# Redesigning a minibinder against a bacteriophage protein

Our target was a bacteriophage protein from Burkholderiaceae.

Target sequence: MPRRPEVIIKQARERIERIRETLNAIDYLCSGTLLERMKVCGKPGCRCAQDPDARHGPYYEWGHMKGGKLVHRTVSPKQAAVLRHAIANYRKAKKLMQEWEDETERLIDAEAPRKP

Starting minibinder: GYKLSKKQKEFLEDMVELSIEMEEHNASLSVFKEFFNHIKEFASDYFPPDYFKDILIDFYKDNGEKIPKKLEKVLSQ

Predicted complex (target, then binder):
Amino acid sequence: MPRRPEVIIKQARERIERIRETLNAIDYLCSGTLLERMKVCGKPGCRCAQDPDARHGPYYEWGHMKGGKLVHRTVSPKQAAVLRHAIANYRKAKKLMQEWEDETERLIDAEAPRKP
Amino acid sequence: GYKLSKKQKEFLEDMVELSIEMEEHNASLSVFKEFFNHIKEFASDYFPPDYFKDILIDFYKDNGEKIPKKLEKVLSQ
């Protein structure tokens, strides 16, 4: 048996309020991913080009969409730590927005007139 | 079965998330080719190169995620 409409509405509104509070607390926000890589430096005579174990790094790379393109940027370890936090926030925000959409649908359905 | 380390799982999760973001931005087929070639380079330290496509496809399935159509085209080659 489905729950009573007024219970559904109350619970959906309470969940939406918690979602809004969580979104409001987000400080840093970046889309994309953060990857670790080793790479060659390109200097003439450096062994990094000939020996995989002599490659330089680690380097951190932020990949994200910008202007319709996939952009990759090398970032410092300190920047990588901030980006990791910001990317986690972005993924959390996306999930919360989807949950908010689901709760709104519950409200729309529960607020509809009952059929005889 | 292939057992995934924590770092292998995190890599695959990140690739799935980025591919979804690319689809949301209507990335072209060429951008998806660039994406796959780029991640294949990173993946060579973690996975056998001949099996990486299958590992990635299985990971999408295991996480209930749909592979973007353009990435499916890249993977089918």
């Amino acid at each position: 048996m489905p729950r009573r409409p007024e219970v559904i509405i109350k619970q959906a509104r309470e969940r939406i309020e918690r979602i809004r509070e969580t979104l409001n607390a987000i400080d840093y926000l970046c889309s994309g991913t953060l990857l670790e890589r080793m790479k060659v430096c390109g200097k003439p005579g450096c062994r990094c080009a000939q020996d995989p174990d002599a490659r330089h790094g680690p380097y951190y790379e932020w990949g994200h969409m910008k202007g319709g393109k996939l952009v990759h940027r090398t970032v410092s370890p300190k920047q990588a730590a901030v980006l990791r936090h910001a990317i986690a926030n972005y993924r959390k925000a996306k999930k919360l927005m989807q949950e908010w959409e689901d709760e709104t649908e519950r409200l729309i359905d529960a607020e509809a007139p009952r059929k005889p | 079965g292939y057992k995934l380390s924590k770092k292998q799982k995190e890599f695959l999760e990140d690739m799935v998330e980025l591919s979804i973001e690319m689809e949301e931005h209507n990335a072209s087929l060429s951008v998806f080719k660039e994406f796959f070639n780029h991640i294949k380079e990173f993946a060579s330290d973690y996975f056998p190169p001949d099996y990486f496509k299958d590992i990635l496809i299985d990971f999408y399935k295991d996480n209930g995620e749909k592979i973007p159509k353009k990435l499916e085209k890249v993977l089918s080659q």

All structures and binding effects here were computed, not measured.

## 1. K7Y+E34I

In the prediction, K7Y+E34I seemed to hurt binding. On the binder's first helix, Lys7 had formed a salt bridge with target Glu36, which uncharged tyrosine could not reproduce. Glu34, on the second helix, had no steady partner. The variant could not be placed reliably, and neither substitution could be blamed alone. The starting sequence remained the working design.

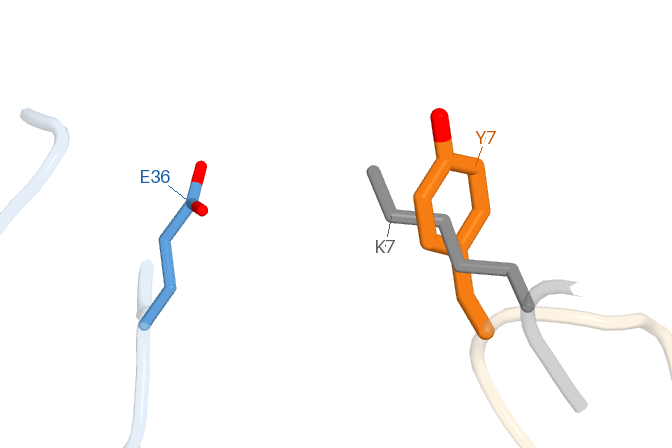
K7Y beside target Glu36, with the old side chain gray, the new one orange and the target blue. Only one of the repeated predictions is pictured each time, with dashes for its possible hydrogen bonds; some don't hold up in repeat predictions, and the text doesn't count them.

## 2. D14E

D14E was predicted to stabilize the complex. Asp14, on the first helix, had rested against target Thr33 and paired with target Arg91. Glutamate kept both contacts and also reached target Leu35, so its extra methylene probably added packing without sacrificing the charge. Binder Glu21 also settled against target Ser31. This became the working design.

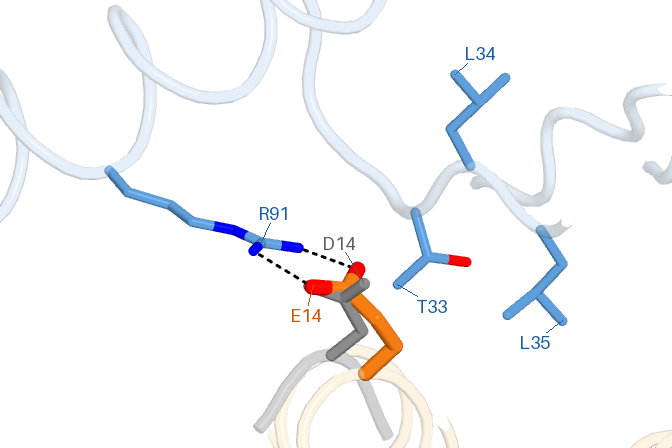
D14E with target Thr33, Leu35 and Arg91.

## 3. E24Q+V31T+E34M

The model said E24Q+V31T+E34M weakened the interface. Binder Glu24 had made a salt bridge with target Lys94, which neutral glutamine merely grazed. On the second helix, Thr31 lost valine's faint contacts with target Met65 and Gly68, and Met34 found no lasting partner. The missing charge pair was a plausible cause, though not an isolated one. We kept none of these substitutions.

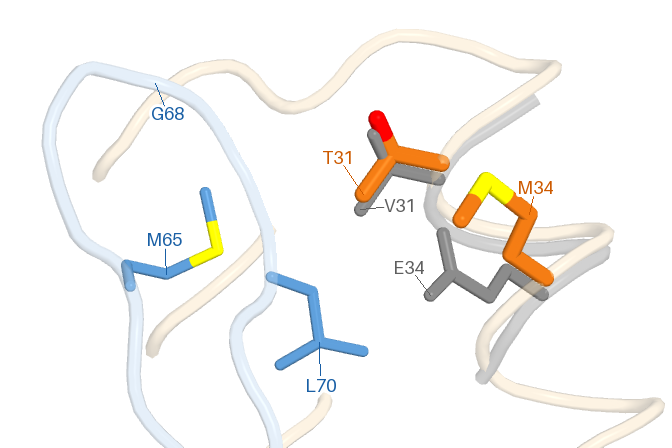
V31T and E34M near target Met65, Gly68 and Leu70.

## 4. E17Q+E21P+E34T

With E17Q+E21P+E34T, predicted binding worsened sharply. Binder Glu17 had leaned on target Arg91, binder Glu34 had brushed target Leu70, and binder Glu21 had hydrogen-bonded to target Ser31 and the Gly32 backbone. Proline may have both removed those bonds and distorted the first helix, but there was no dependable pose to check. The variant was dropped.

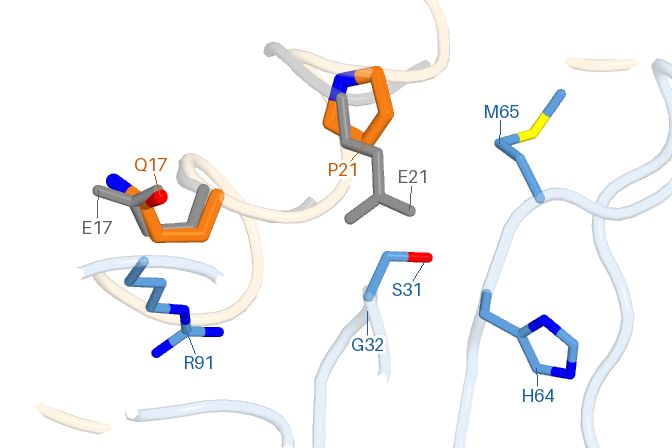
E21P and E17Q with target Ser31, Gly32 and Arg91.

## 5. F35L

F35L cost the binder predicted affinity. Phe35, on the second helix, had lain against target Leu70. Leucine, also hydrophobic but shorter, perhaps filled that space poorly, although the modelled complex was too uncertain to tell. Phenylalanine stayed in the working design.

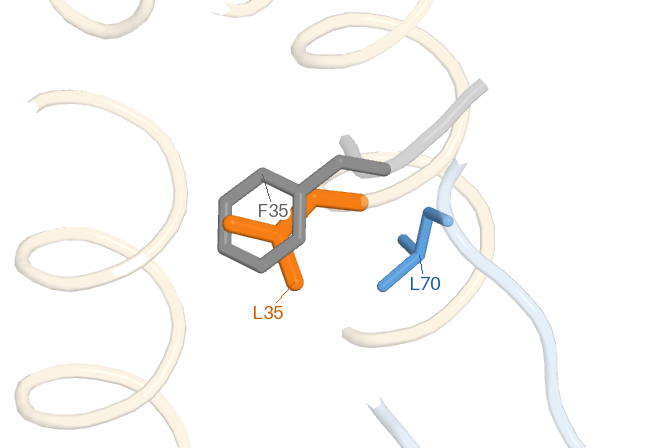
F35L beside target Leu70.

## 6. E24F

E24F appeared to harm modelled binding. Near the end of the first helix, it gave up the salt bridge to target Lys94, and the ring made no steady contact in return. A new contact between binder Ala27 and target Met65 apparently did not compensate. Like the earlier glutamine variant, this suggested that the negative charge mattered, and we retained Glu24.

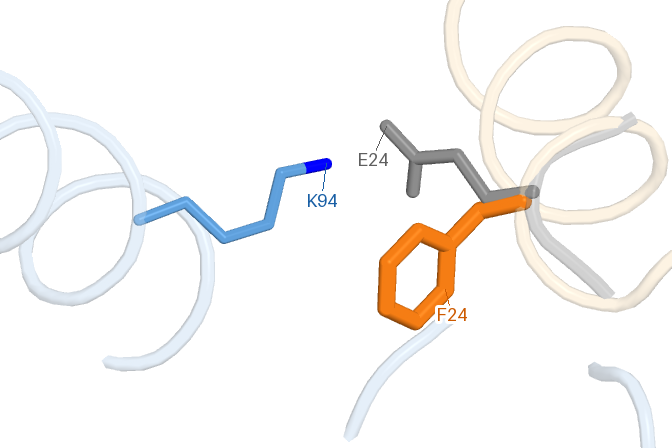
E24F beside target Lys94.

## 7. L18V

L18V was predicted to destabilize the complex severely. Leu18 had extended from the first helix to target Thr33 and Leu70. With valine, no convincing bound arrangement emerged. Its shorter reach, or the poorer fit of a beta-branched residue in a helix, could have been responsible. Leucine stayed.

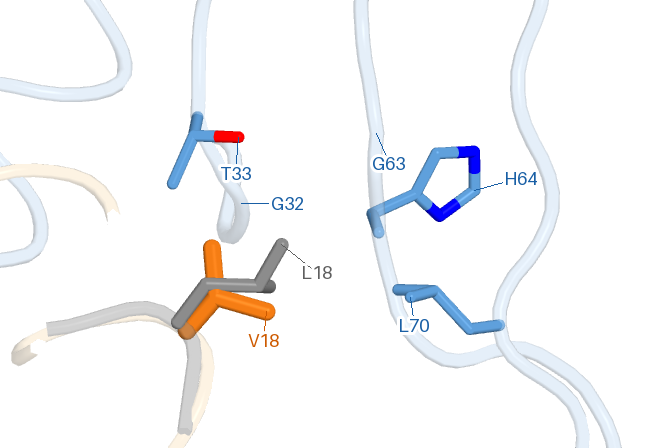
L18V among target Thr33, Gly63 and Leu70.

## 8. F11H+E14W+L18E

According to the model, F11H+E14W+L18E greatly weakened the interface, leaving the binder's placement unresolved. On the first helix, Phe11 had covered target Leu35, and both it and binder Leu18 became more polar. Meanwhile, bulky Trp14 removed the charge that had paired with target Arg91. Any of these could have done the damage, and all were discarded.

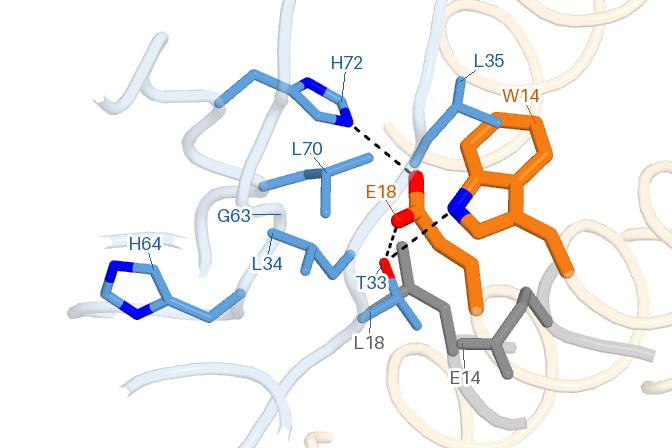
E14W and L18E with target Thr33, Leu35 and Leu70.

## 9. H25E

Predicted binding improved with H25E. At the end of the first helix, glutamate lay against target Met65, as histidine had. The contacts changed elsewhere: binder Glu17 gained a salt bridge to target Lys94 and binder Leu18 met target Gly63, while binder Glu21 let go of target Ser31. The benefit may therefore have been indirect. Glu25 joined the working design.

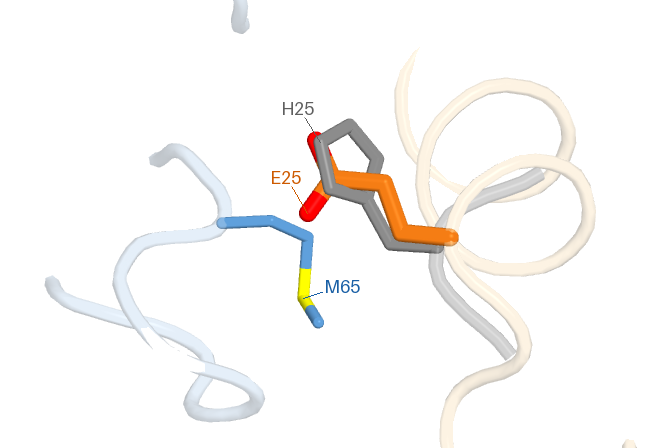
H25E beside target Met65.

## 10. E17L+F35M+H38W

With E17L+F35M+H38W, the binder gained predicted affinity. On the second helix, His38 had hydrogen-bonded to target Glu61 and His72. Tryptophan preserved those bonds and spread its larger ring across target Thr33, Leu35, Glu61, Trp62, Gly63 and His72, all on strands. Binder Leu17 still touched target Arg91, though the bridge to target Lys94 was gone, and binder Met35 kept the contact with target Leu70.

Elsewhere, binder Glu14 and Glu34 gained hydrogen bonds to target Thr33 and His72, respectively, while binder Leu18 and Met22 left target Leu70. Tryptophan's broad packing was an attractive explanation, but it was never tested alone. We carried all three forward.

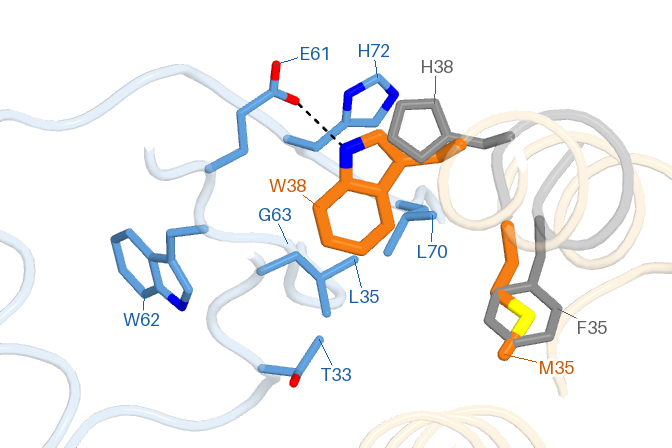
H38W and F35M with target Thr33, Leu35, Glu61, Leu70 and His72.

## 11. M22L+E25L+F42Y

M22L+E25L+F42Y seemed to hurt computed binding badly. Binder Met22 and Glu25 had both touched target Met65, while Phe42, on the second helix, had sat against target Leu35, Glu36, Arg37 and Glu61. Tyrosine's hydroxyl may have crowded that site, or the leucines may have fitted poorly. Without a trustworthy pose the cause stayed open, and we set the variant aside.

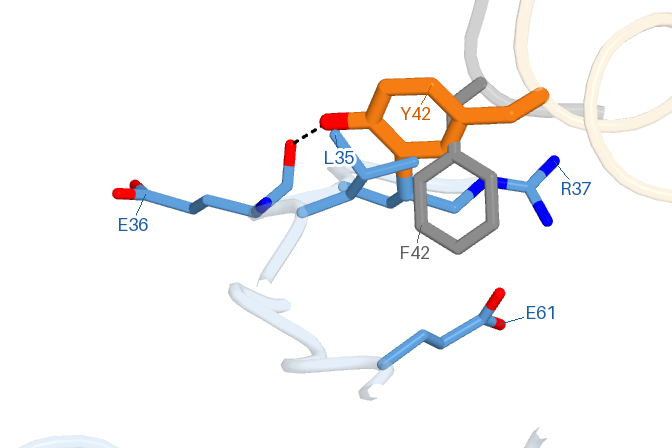
F42Y with target Leu35, Glu36, Arg37 and Glu61.

## 12. L18E

L18E strongly destabilized the predicted complex, which had no well-defined pose. Binder Leu18 had rested on target Thr33, and a charge there was probably costly to bury. Together with the valine result, this pointed to a need for both leucine's shape and its nonpolar character. The working design was unchanged.

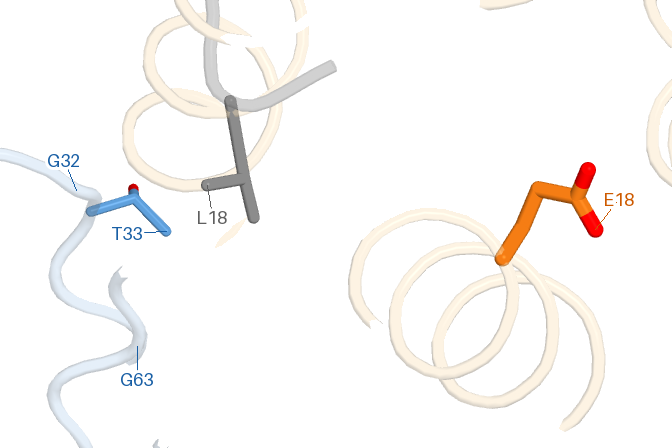
L18E laid onto the earlier design's pose, near target Gly32, Thr33 and Gly63.

## 13. V31L

The model indicated that V31L weakened the interface markedly. On the second helix, Val31 had fitted against target Met65 and Lys69. Leucine kept only the latter, and binder Glu34 lost its hydrogen bond to target His72. The longer side chain may have nudged the helix out of place, so valine remained.

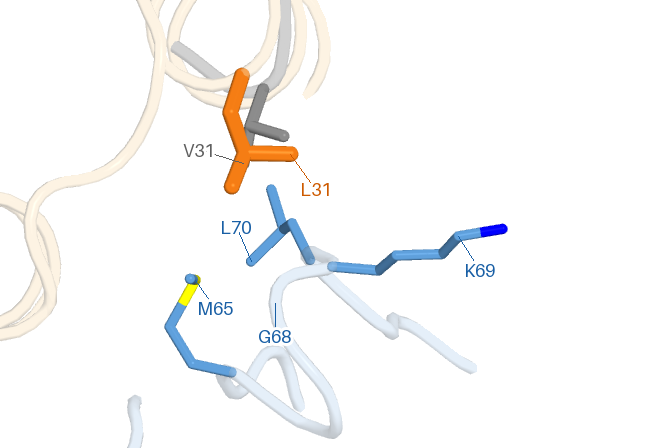
V31L among target Met65, Gly68, Lys69 and Leu70.

## 14. E41D+F42I

Binding was expected to improve with E41D+F42I. On the second helix, the shorter Asp41 kept the salt bridge to target Arg37 but no longer sat close to target Glu61, possibly easing repulsion. Binder Ile42 still met target Leu35, Arg37 and Glu61, though not Glu36. Binder Glu14 and Ala27 also picked up target Leu35 and Met65, respectively. Both substitutions entered the working design, their separate contributions unknown.

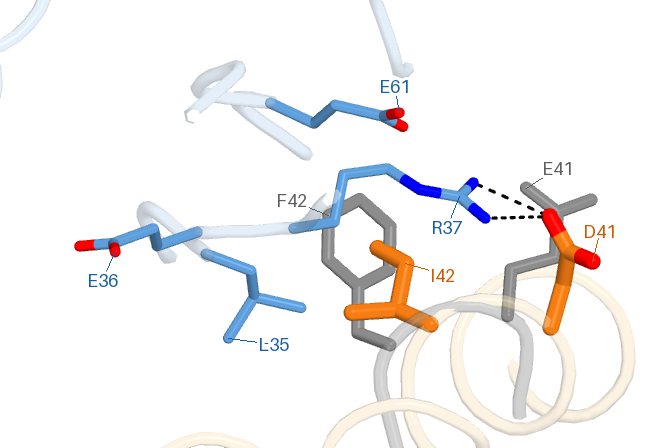
F42I and E41D with target Leu35, Glu36, Arg37 and Glu61.

## 15. L17Q+I42E

Predicted affinity fell with L17Q+I42E. Binder Gln17 maintained the contact with target Arg91. Binder Glu42 gained a salt bridge to target Arg37 but brought its charge close to target Glu61, and binder Ala27 and Val31 lost some packing. Repulsion may have outweighed the new attraction, although glutamine could have contributed too. Neither was kept.

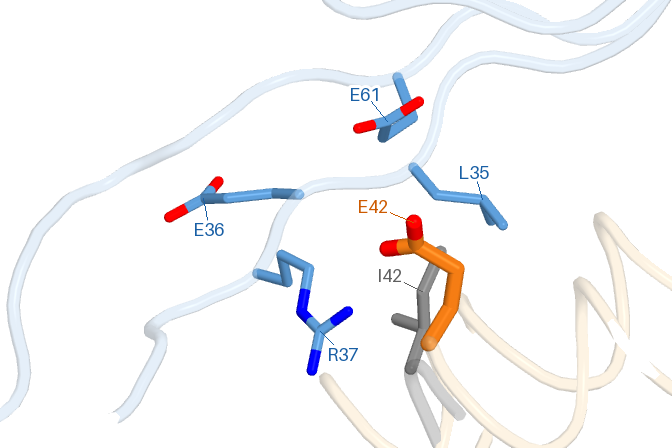
I42E with target Leu35, Glu36, Arg37 and Glu61.

## 16. E14I

E14I looked very damaging to predicted binding. Isoleucine still touched target Thr33 and Leu35, but lost the hydrogen bond to the former and the salt bridge to target Arg91. Binder Ala27 and Val31 also shed contacts. Packing alone was apparently insufficient here, and we kept glutamate.

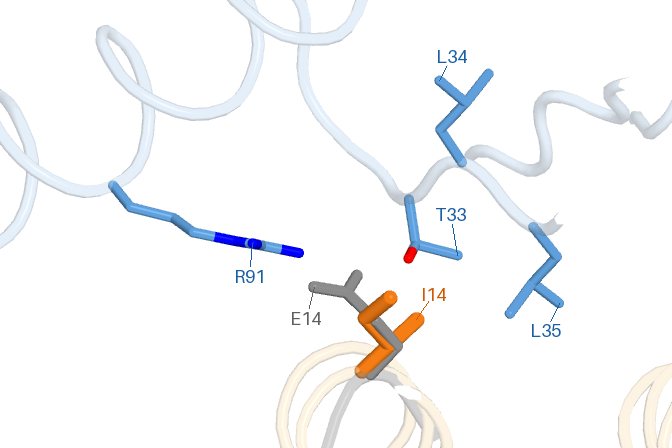
E14I with target Thr33, Leu35 and Arg91.

## What the target wanted

The best design carried D14E+E17L+H25E+F35M+H38W+E41D+F42I. It was predicted to bind far better than the start, with a confidently modelled interface.

Final sequence: GYKLSKKQKEFLEEMVLLSIEMEEENASLSVFKEMFNWIKDIASDYFPPDYFKDILIDFYKDNGEKIPKKLEKVLSQ

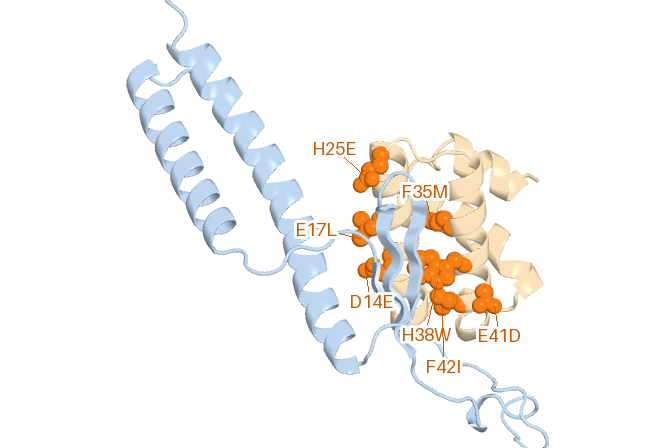
The whole final complex, with the target pale blue, the binder pale orange and side chains that differ from the start as orange spheres.

So what did the predictions favor? They favored two helices presenting nonpolar side chains to the target's strands. On the binder, that meant leucine at 18, compact valine at 31 and, within jointly tested sets, methionine at 35, a broad, hydrogen-bonding tryptophan at 38 and isoleucine at 42.

Around that core, they favored acids facing the target's positive charges. Binder Glu14, Glu24, Asp41 and Asp45 paired with target Arg91, Lys94, Arg37 and Arg55, respectively. Single substitutions supported glutamate at 14 and 24, and also at 25, where the reason was less clear.

The predictions argued against removing the binder's charge at 14 or 24, shortening or charging Leu18, and putting leucine at 31 or 35. More tentatively, because other substitutions came along, they discouraged proline within the first helix and any acid reaching too close to target Glu61.